A binder to this site must cover exposed aromatic and proline side chains while also accommodating the charged residues of a neighboring helix and a polar, glycine-tipped C-terminal tail. The target is molybdopterin converting factor subunit 1 from Rhodobacterales, and the binder is an antibody Fv. All structures and binding effects described here are predictions from modelled interfaces, not measurements.

Target: MQVYYFSWVREKVGTGQEEIQTNSNTVKDLIDELSSKGENYTLAFSNLEHIKVAVDQVFVSDFNHPIKNAKEIAFFPPVTGG

Starting Fv: VH: DVQLQESGPSLVKPSQTLSLTCSVTGDTSTIYYVSWIRKFPGNRLEYMGYVTLSGSTNYNPSLKSRISITRDTSKNQYYLDLNSVTTEDTATYYCANDQMDYWGQGTLVTVSA VL: DIVLTQSPATLSVTPGNSVSLSCRASQSVIISLHWYQQKSHESPRLLIKFRELLHSGIPSRFSGSGSGTDFTLSINSVETEDFGMYFCQQDHGSPYTFGGGTKLEIK

Folding the sequences together gives this model.
Amino acid sequence: MQVYYFSWVREKVGTGQEEIQTNSNTVKDLIDELSSKGENYTLAFSNLEHIKVAVDQVFVSDFNHPIKNAKEIAFFPPVTGG
Amino acid sequence: DVQLQESGPSLVKPSQTLSLTCSVTGDTSTIYYVSWIRKFPGNRLEYMGYVTLSGSTNYNPSLKSRISITRDTSKNQYYLDLNSVTTEDTATYYCANDQMDYWGQGTLVTVSA
Amino acid sequence: DIVLTQSPATLSVTPGNSVSLSCRASQSVIISLHWYQQKSHESPRLLIKFRELLHSGIPSRFSGSGSGTDFTLSINSVETEDFGMYFCQQDHGSPYTFGGGTKLEIK
């Protein structure tokens, strides 16, 4: 599974993409797994209100969304107000 | 809401350093890094680079030998220095927040002998 | 560098008609493709973030679509306030890049 990070999420994680071998079944399970990888990941995922997710380029709002068959997942910030 | 404003000289001589300041006001707690972008005559936009609150930078490789982006968090100010300018550096310079949804008004800098 | 090619360079339209602006990337940018409007003497204005997310305060006649390398900005029922330059921008690959722009003008 390919994982992408955009904007400040990329900056906090320290990379824009990585290949992850995972047994996680949902977006939330994957976030928990990623958050445990190191301090930079913990900081990037510390407030999930500030994280949006796309699974196979389709935006999802429910972090219980299944990912077992997903090829790619992207994490990025919400759009700020104007 | 956040507001950004560029300031600095409008005229710089070739071979000198172009120095600009971006002043940020309003809800600055939503800013993770500040970007500098320039627009050349003829409507071409170029992303120059950014600096994070911690001082980490990412520069466009085409500028890497000449560019420095820094900041003073106590003043909410972000600085662009571009060394050894030529007339090809004549452009309108913008600063923007990390999401690039808030931009300054832009400042025209002319590089001329 | 990821090159963003916008077409057409100029698009003339009568107000009330709908238009589509194209942005093609030289390599995939996933969903990290954004659209800006810039009118004369103004700063760029964010319209669409991450392919399709309408920025706050932008009229619903604007929409974005596409994926990977081919992206479209659509304006349904163009209004006179919509004339100006439109740029796409990517921030997936370094350096971040902009397209060359499409000028939307009154027919």
């Amino acid at each position: 599974m390919q994982v992408y990070y955009f904007s400040w999420v990329r900056e906090k994680v320290g990379t824009g993409q990585e290949e992850i071998q995972t047994n996680s079944n949902t977006v939330k399970d994957l976030i928990d797994e990623l958050s445990s990888k190191g301090e930079n990941y913990t900081l990037a995922f510390s407030n999930l209100e500030h994280i949006k997710v796309a699974v196979d380029q389709v935006f999802v709002s429910d972090f219980n969304h299944p990912i077992k068959n997903a090829k790619e997942i992207a994490f990025f910030p919400p759009v700020t107000g104007g | 809401d956040v507001q950004l404003q560029e300031s600095g000289p409008s005229l710089v001589k070739p071979s000198q350093t172009l120095s600009l300041t971006c002043s940020v006001t309003g809800d600055t707690s939503t800013i993770y890094y500040v970007s500098w972008i320039r627009k050349f005559p003829g409507n071409r936009l170029e992303y120059m680079g950014y600096v994070t609150l911690s001082g980490s930078t990412n520069y466009n490789p085409s500028l890497k030998s000449r560019i420095s982006i820094t900041r003073d968090t106590s003043k909410n100010q972000y600085y662009l220095d571009l060394n050894s300018v030529t007339t090809e550096d004549t452009a309108t310079y913008y600063c923007a927040n990390d999401q690039m949804d808030y931009w300054g008004q832009g400042t025209l800098v002319t590089v001329s002998a | 560098d990821i090159v963003l090619t916008q077409s057409p360079a100029t698009l003339s339209v009568t107000p009330g008609n709908s238009v589509s602006l194209s942005c093609r990337a030289s390599q995939s940018v996933i969903i990290s493709l954004h659209w800006y409007q810039q009118k004369s003497h103004e700063s760029p204005r964010l319209l669409i973030k991450f392919r399709e997310l309408l920025h706050s305060g932008i009229p619903s006649r604007f929409s974005g679509s596409g994926s990977g390398t081919d992206f479209t900005l659509s304006i349904n029922s163009v209004e006179t306030e919509d004339f100006g330059m439109y740029f796409c921008q990517q921030d997936h690959g370094s350096p971040y890049t902009f397209g060359g722009g499409t000028k939307l003008e009154i027919k």

Numbering is sequential along each chain. The prefixes H: and L: mark the heavy and light chains, and unprefixed residues belong to the target. Each variant is built on, and compared with, the reference, meaning the best design so far.

## Variant 1: L:E52K/L:L53E

Our model suggests that L:E52K/L:L53E severely hinders recognition of the target. In the reference, both CDR-L2 residues lie against Phe59, and L:Leu53 also touches Val79. The variant cannot be placed reliably. A carboxylate may suit this nonpolar patch poorly, but the charge reversal next door could also be responsible.

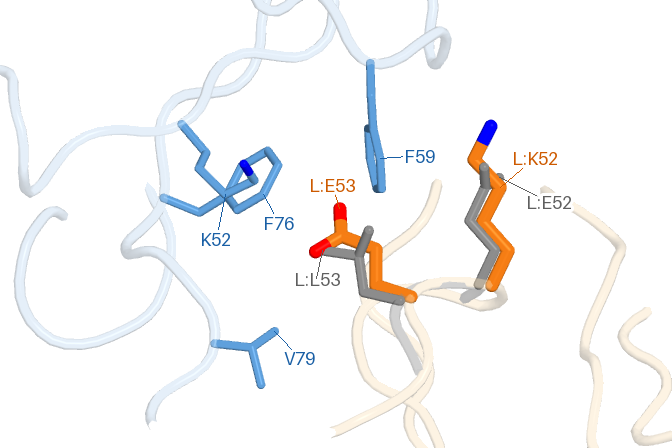
L:E52K/L:L53E overlaid on the earlier pose near Phe59 and Val79, with old side chains gray, new ones orange and target residues blue. The close-ups each come from a single predicted structure, whose polar contacts are dashed; a bond that most other predictions lack is treated as absent in the text.

## Variant 2: H:T52L

The H:T52L variant is predicted to bind far less tightly than the reference. H:Thr52, in CDR-H2, rests against Glu11 of the helix. With leucine no dependable pose emerges, suggesting that a larger, wholly nonpolar side chain fits badly beside this acid.

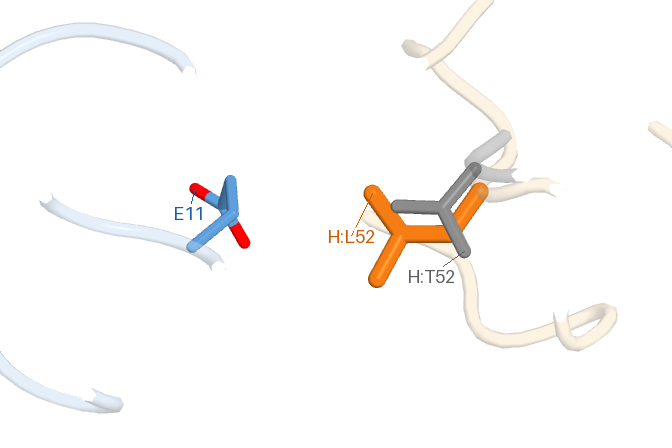
H:T52L beside Glu11.

## Variant 3: L:R51G

The binder is changed by L:R51G, and a large impairment is predicted. L:Arg51 hydrogen-bonds to the Gln57 backbone, whereas the variant's binding geometry is uncertain. Glycine may both remove an anchor and loosen CDR-L2.

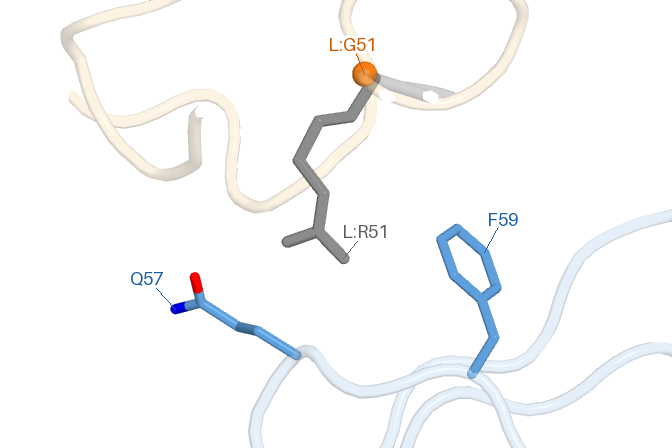
L:R51G near Gln57 and Phe59.

## Variant 4: L:F50W

Our model suggests that L:F50W greatly enhances recognition. L:Phe50, in CDR-L2, packs against Phe6, Phe76 and Pro77. Tryptophan keeps these contacts, reaches Ser7 and Phe59, and hydrogen-bonds to the Pro77 backbone. The indole probably fills the aromatic patch better while supplying a donor that phenylalanine lacks. Tail contacts also shift from the light chain toward the heavy chain. This variant becomes the reference.

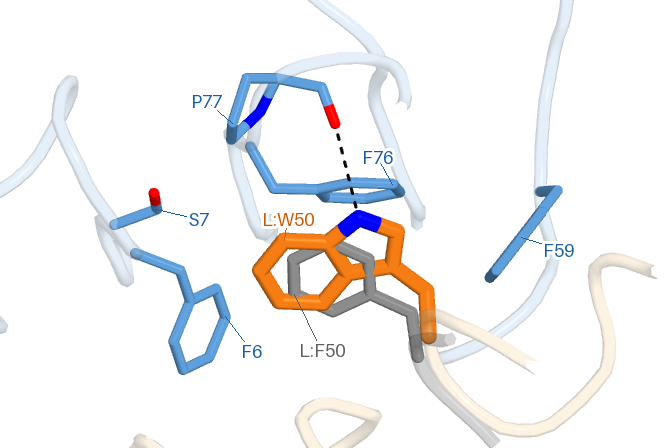
L:F50W among Phe6, Ser7, Phe59, Phe76 and Pro77.

## Variant 5: L:I31Y

The modelled L:I31Y complex is weaker than the reference. L:Ile31, in CDR-L1, touches Phe6, Gln57, Phe59 and Phe76. Tyrosine adds Ala54, Ala74 and a hydrogen bond to the Gln57 backbone, but packing on Tyr4, Trp8 and Glu11 is lost elsewhere. The larger ring may gain its local contacts by displacing the rest of the binder.

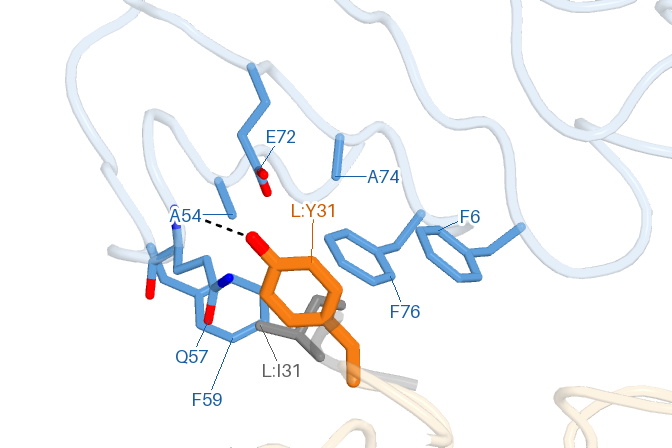
L:I31Y with Phe6, Ala54, Gln57, Phe59, Ala74 and Phe76.

## Variant 6: H:D101S

Introducing H:D101S has no net predicted effect. In CDR-H3, H:Asp101 packs against Thr80 and hydrogen-bonds to both its side chain and backbone. Serine keeps only the backbone bond, while neighboring residues trade contacts along the tail. The carboxylate appears dispensable, and the reference is unchanged.

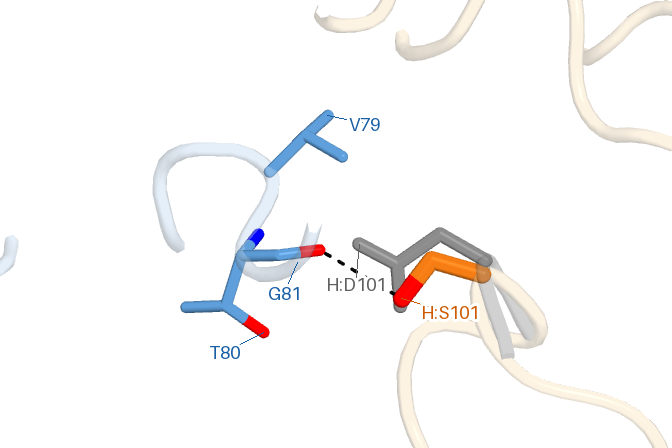
H:D101S beside Val79, Thr80 and Gly81.

## Variant 7: L:G93R

Our model suggests that L:G93R hinders recognition. L:Gly93, in CDR-L3, makes no persistent contact, whereas arginine hydrogen-bonds to Gln17. The contacts do not explain the decline, although the loop may need glycine's conformational freedom.

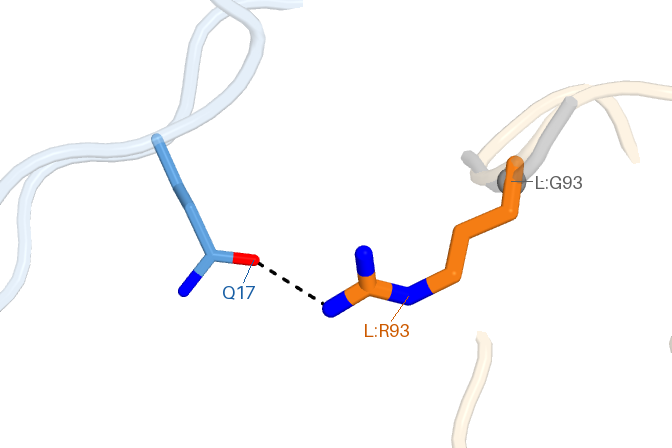
L:G93R near Gln17.

## Variant 8: H:Y102F

The H:Y102F variant is expected to bind about as tightly as the reference and is not retained. Both rings pack against Thr80 from CDR-H3, and phenylalanine also touches Gly81. The hydroxyl seems to contribute little.

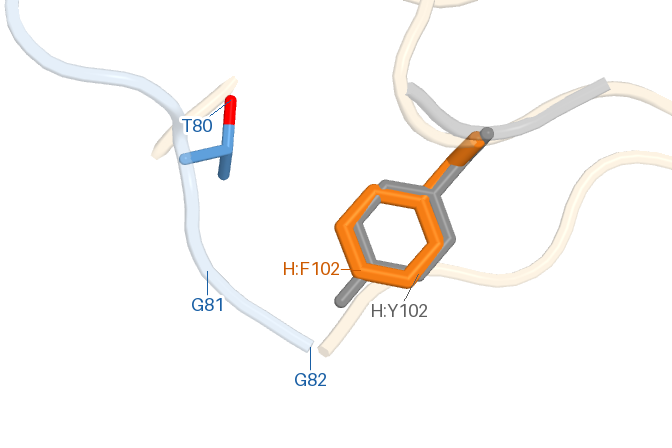
H:Y102F alongside Thr80, Gly81 and Gly82.

## Variant 9: L:V29G

With L:V29G, predicted binding is severely impaired. L:Val29 only grazes Phe6. Glycine gains a backbone hydrogen bond to Gln57, but the heavy chain loses a Trp8 contact and two bonds to Thr80. Valine probably acts indirectly, holding CDR-L1 in shape.

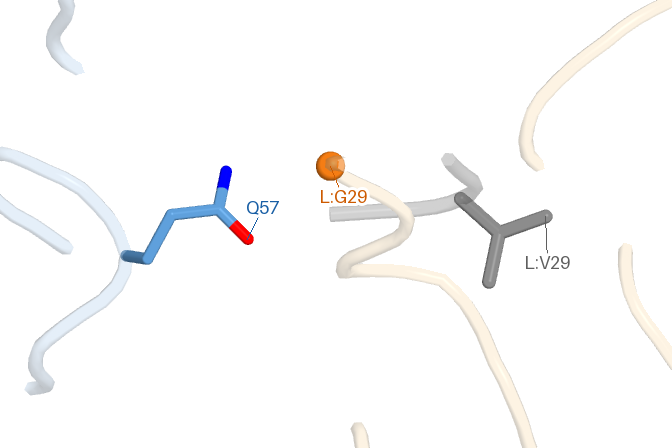
L:V29G near Gln57, with the old binder overlaid on the new pose.

## Variant 10: L:D91E

Our model suggests that L:D91E enhances recognition. L:Asp91, in CDR-L3, bonds to Arg10 through its own backbone, whereas glutamate hydrogen-bonds to the Ser7 backbone. The extra methylene plausibly brings the carboxylate within reach of this partner. Light-chain contacts with Val79 and Gly81 return, while heavy-chain bonds to Ser7 and Thr80 are lost. The replacement joins the reference.

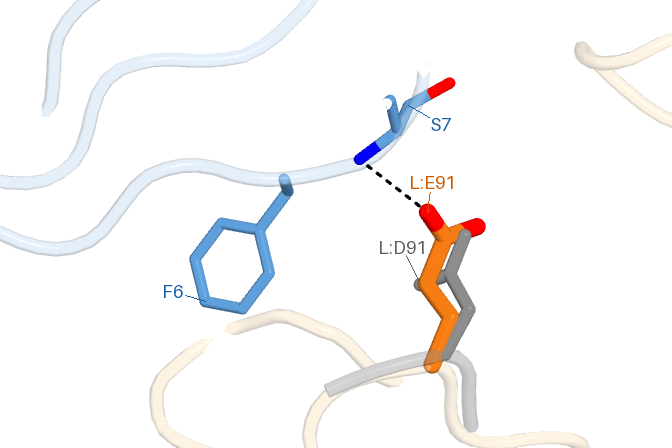
L:D91E beside Phe6 and Ser7.

## Variant 11: L:S32Y

The L:S32Y complex is predicted to be much weaker than the reference. L:Ser32, in CDR-L1, lies against Phe6. Tyrosine additionally reaches Ala74 and Phe76, but L:Ile30 and L:Ile31 both lose Phe6, and L:Ile31 loses Phe76. The ring appears to crowd out its neighbors, a cost that new heavy-chain bonds to Arg10 do not offset.

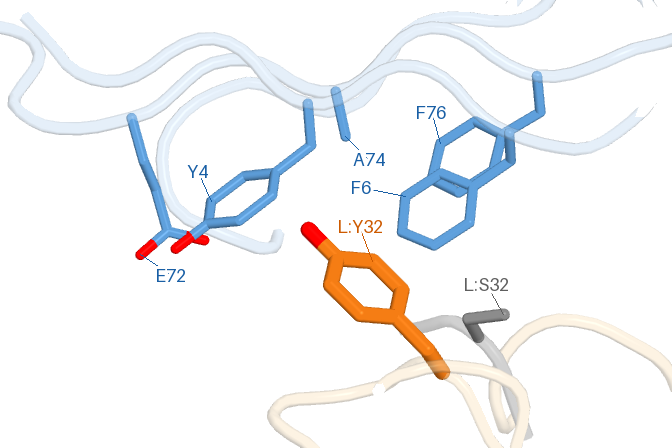
L:S32Y with Phe6, Ala74 and Phe76.

## Variant 12: L:S32Y/L:W50I

The binder receives L:S32Y/L:W50I, and a large impairment is computed. Tyrosine touches Phe6 and Ala74, and both CDR-L1 isoleucines again lose Phe6. L:Ile50 contacts only Phe59 and Phe76, giving up tryptophan's packing on Phe6, Ser7 and Pro77 and its hydrogen bond. Shrinking this residue does not rescue L:Tyr32, though its own cost cannot be separated.

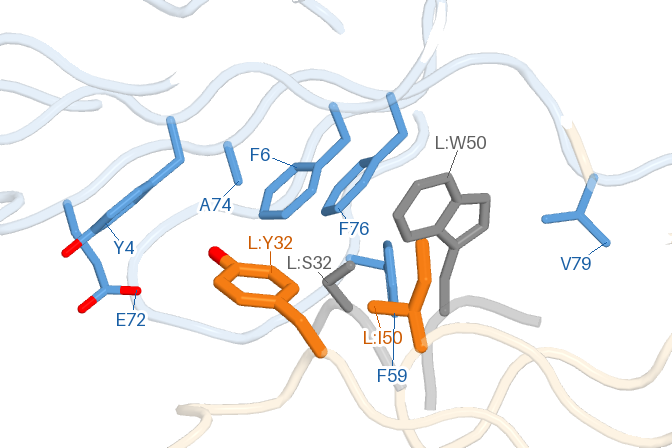
L:S32Y/L:W50I among Phe6, Phe59, Ala74 and Phe76.

## Variant 13: H:Y32G

Our model suggests that H:Y32G hinders recognition. H:Tyr32, in CDR-H1, packs against Trp8 and Lys12, and glycine makes no lasting contact. Uncovering the indole and the lysine's aliphatic stem is the likely cost.

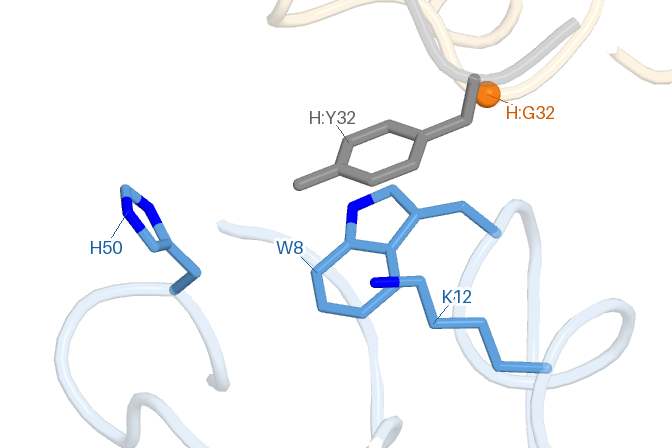
H:Y32G near Trp8, Lys12 and His50.

## Variant 14: H:Y32F

Predicted binding of the H:Y32F variant matches the reference, which stays in place. Phenylalanine preserves the packing on Trp8 and Lys12. Together with the glycine result, this suggests that the ring matters and the hydroxyl does not.

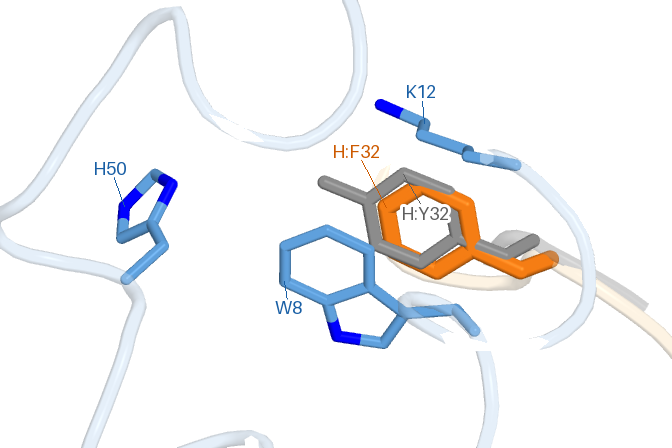
H:Y32F near Trp8, Lys12 and His50.

## Variant 15: L:H55D/L:Y96E

Introducing L:H55D/L:Y96E enhances predicted binding. In CDR-L2, histidine's bond to the Thr80 backbone gives way to a glancing aspartate contact with Val79 and Thr80. In CDR-L3, tyrosine only brushes Arg10, and glutamate has no stable partner. The gains lie elsewhere: H:Tyr33 and H:Gln99 engage Ser7, and H:Tyr50 bonds to Arg10. Added negative charge near Arg10 may help, but neither replacement can be credited alone. Both enter the reference.

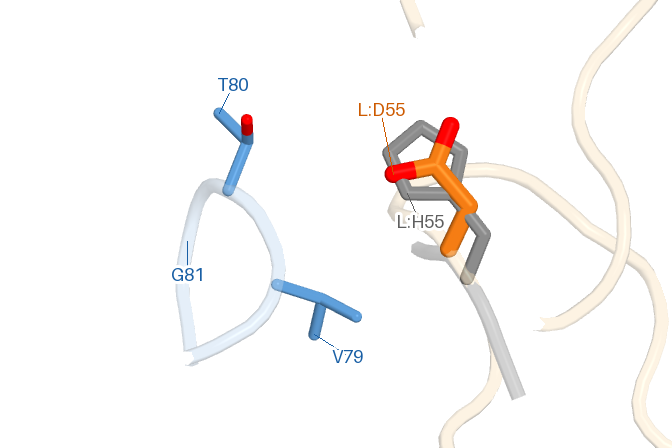
L:H55D beside Val79, Thr80 and Gly81.

## Variant 16: H:Y50T/L:I30S

Our model suggests that H:Y50T/L:I30S leaves recognition essentially unchanged. Threonine forfeits the bonds that H:Tyr50 makes from CDR-H2 to Arg10 and Glu11. Serine exchanges packing on Tyr4 and Phe6 for a hydrogen bond to Glu72. Meanwhile, L:Glu96 forms a salt bridge with Arg10 and H:Tyr33 packs on Trp8, which may compensate. The pair is not carried forward.

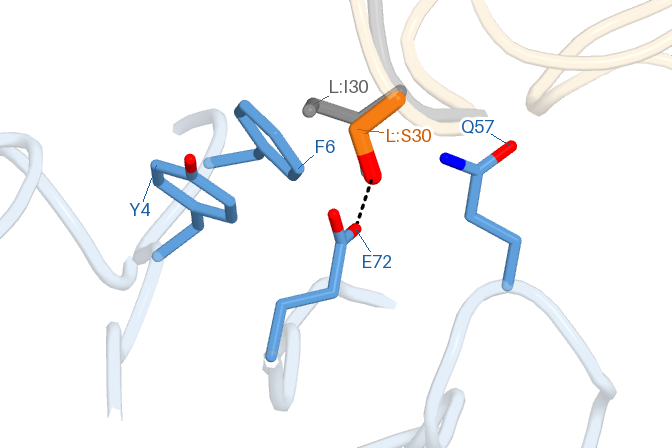
L:I30S with Tyr4, Phe6 and Glu72.

## Variant 17: H:Y50W/H:T52S

The H:Y50W/H:T52S variant is predicted to bind less tightly than the reference. Tryptophan still packs against Glu11 but lacks tyrosine's bonds to Arg10 and Glu11. Serine keeps threonine's Glu11 contact and adds a hydrogen bond, while H:Asp101 loses its bond to Thr80. Because the previous variant tolerates losing H:Tyr50, the missing bonds are an incomplete explanation. Indole bulk or the loss of threonine's methyl may contribute.

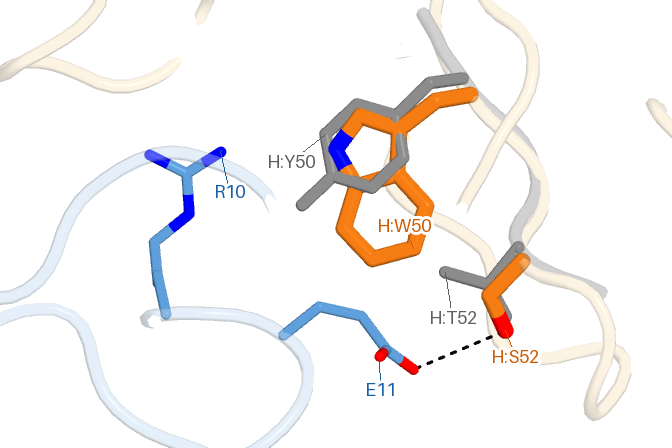
H:Y50W/H:T52S beside Arg10 and Glu11.

## The final design and the target's preferences

The best design is variant 15, carrying L:F50W/L:H55D/L:D91E/L:Y96E. It has a confidently modelled interface and is predicted to bind far better than the starting Fv.

Final Fv: VH: DVQLQESGPSLVKPSQTLSLTCSVTGDTSTIYYVSWIRKFPGNRLEYMGYVTLSGSTNYNPSLKSRISITRDTSKNQYYLDLNSVTTEDTATYYCANDQMDYWGQGTLVTVSA VL: DIVLTQSPATLSVTPGNSVSLSCRASQSVIISLHWYQQKSHESPRLLIKWRELLDSGIPSRFSGSGSGTDFTLSINSVETEDFGMYFCQQEHGSPETFGGGTKLEIK

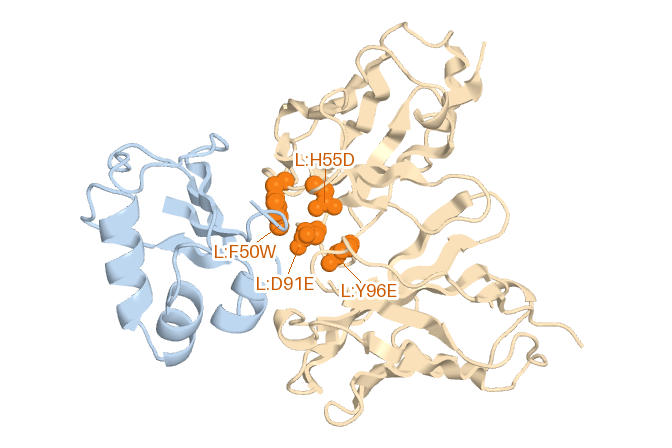
The final complex, with the target pale blue, the binder pale orange and side chains that differ from the start as orange spheres.

The predictions favor a closely fitted cover for Phe6, Phe59, Phe76 and Pro77. At its center is L:Trp50, combining a broad ring with a backbone hydrogen bond, flanked by compact L:Ile31 and small L:Ser32. L:Val29 appears to support this arrangement, and L:Arg51 anchors it to Gln57. The L:Glu52 and L:Leu53 pair on Phe59 is best preserved.

Toward the helix, the predictions favor glutamate at L:91, which in the final model bonds to the Ser7 backbone and forms a salt bridge with Arg10. They also favor an aromatic ring at H:32 over Trp8 and Lys12, and small, polar threonine at H:52 beside Glu11. The acids at L:55 and L:96 are supported only as a pair, and the tail-facing positions H:101 and H:102 tolerate modest changes.

The changes to avoid are tyrosine at L:31 or L:32, leucine at H:52, arginine at L:93, and glycine at L:29, L:51 or H:32. On this surface, an added local contact is no guarantee of better predicted binding, particularly when it displaces existing packing.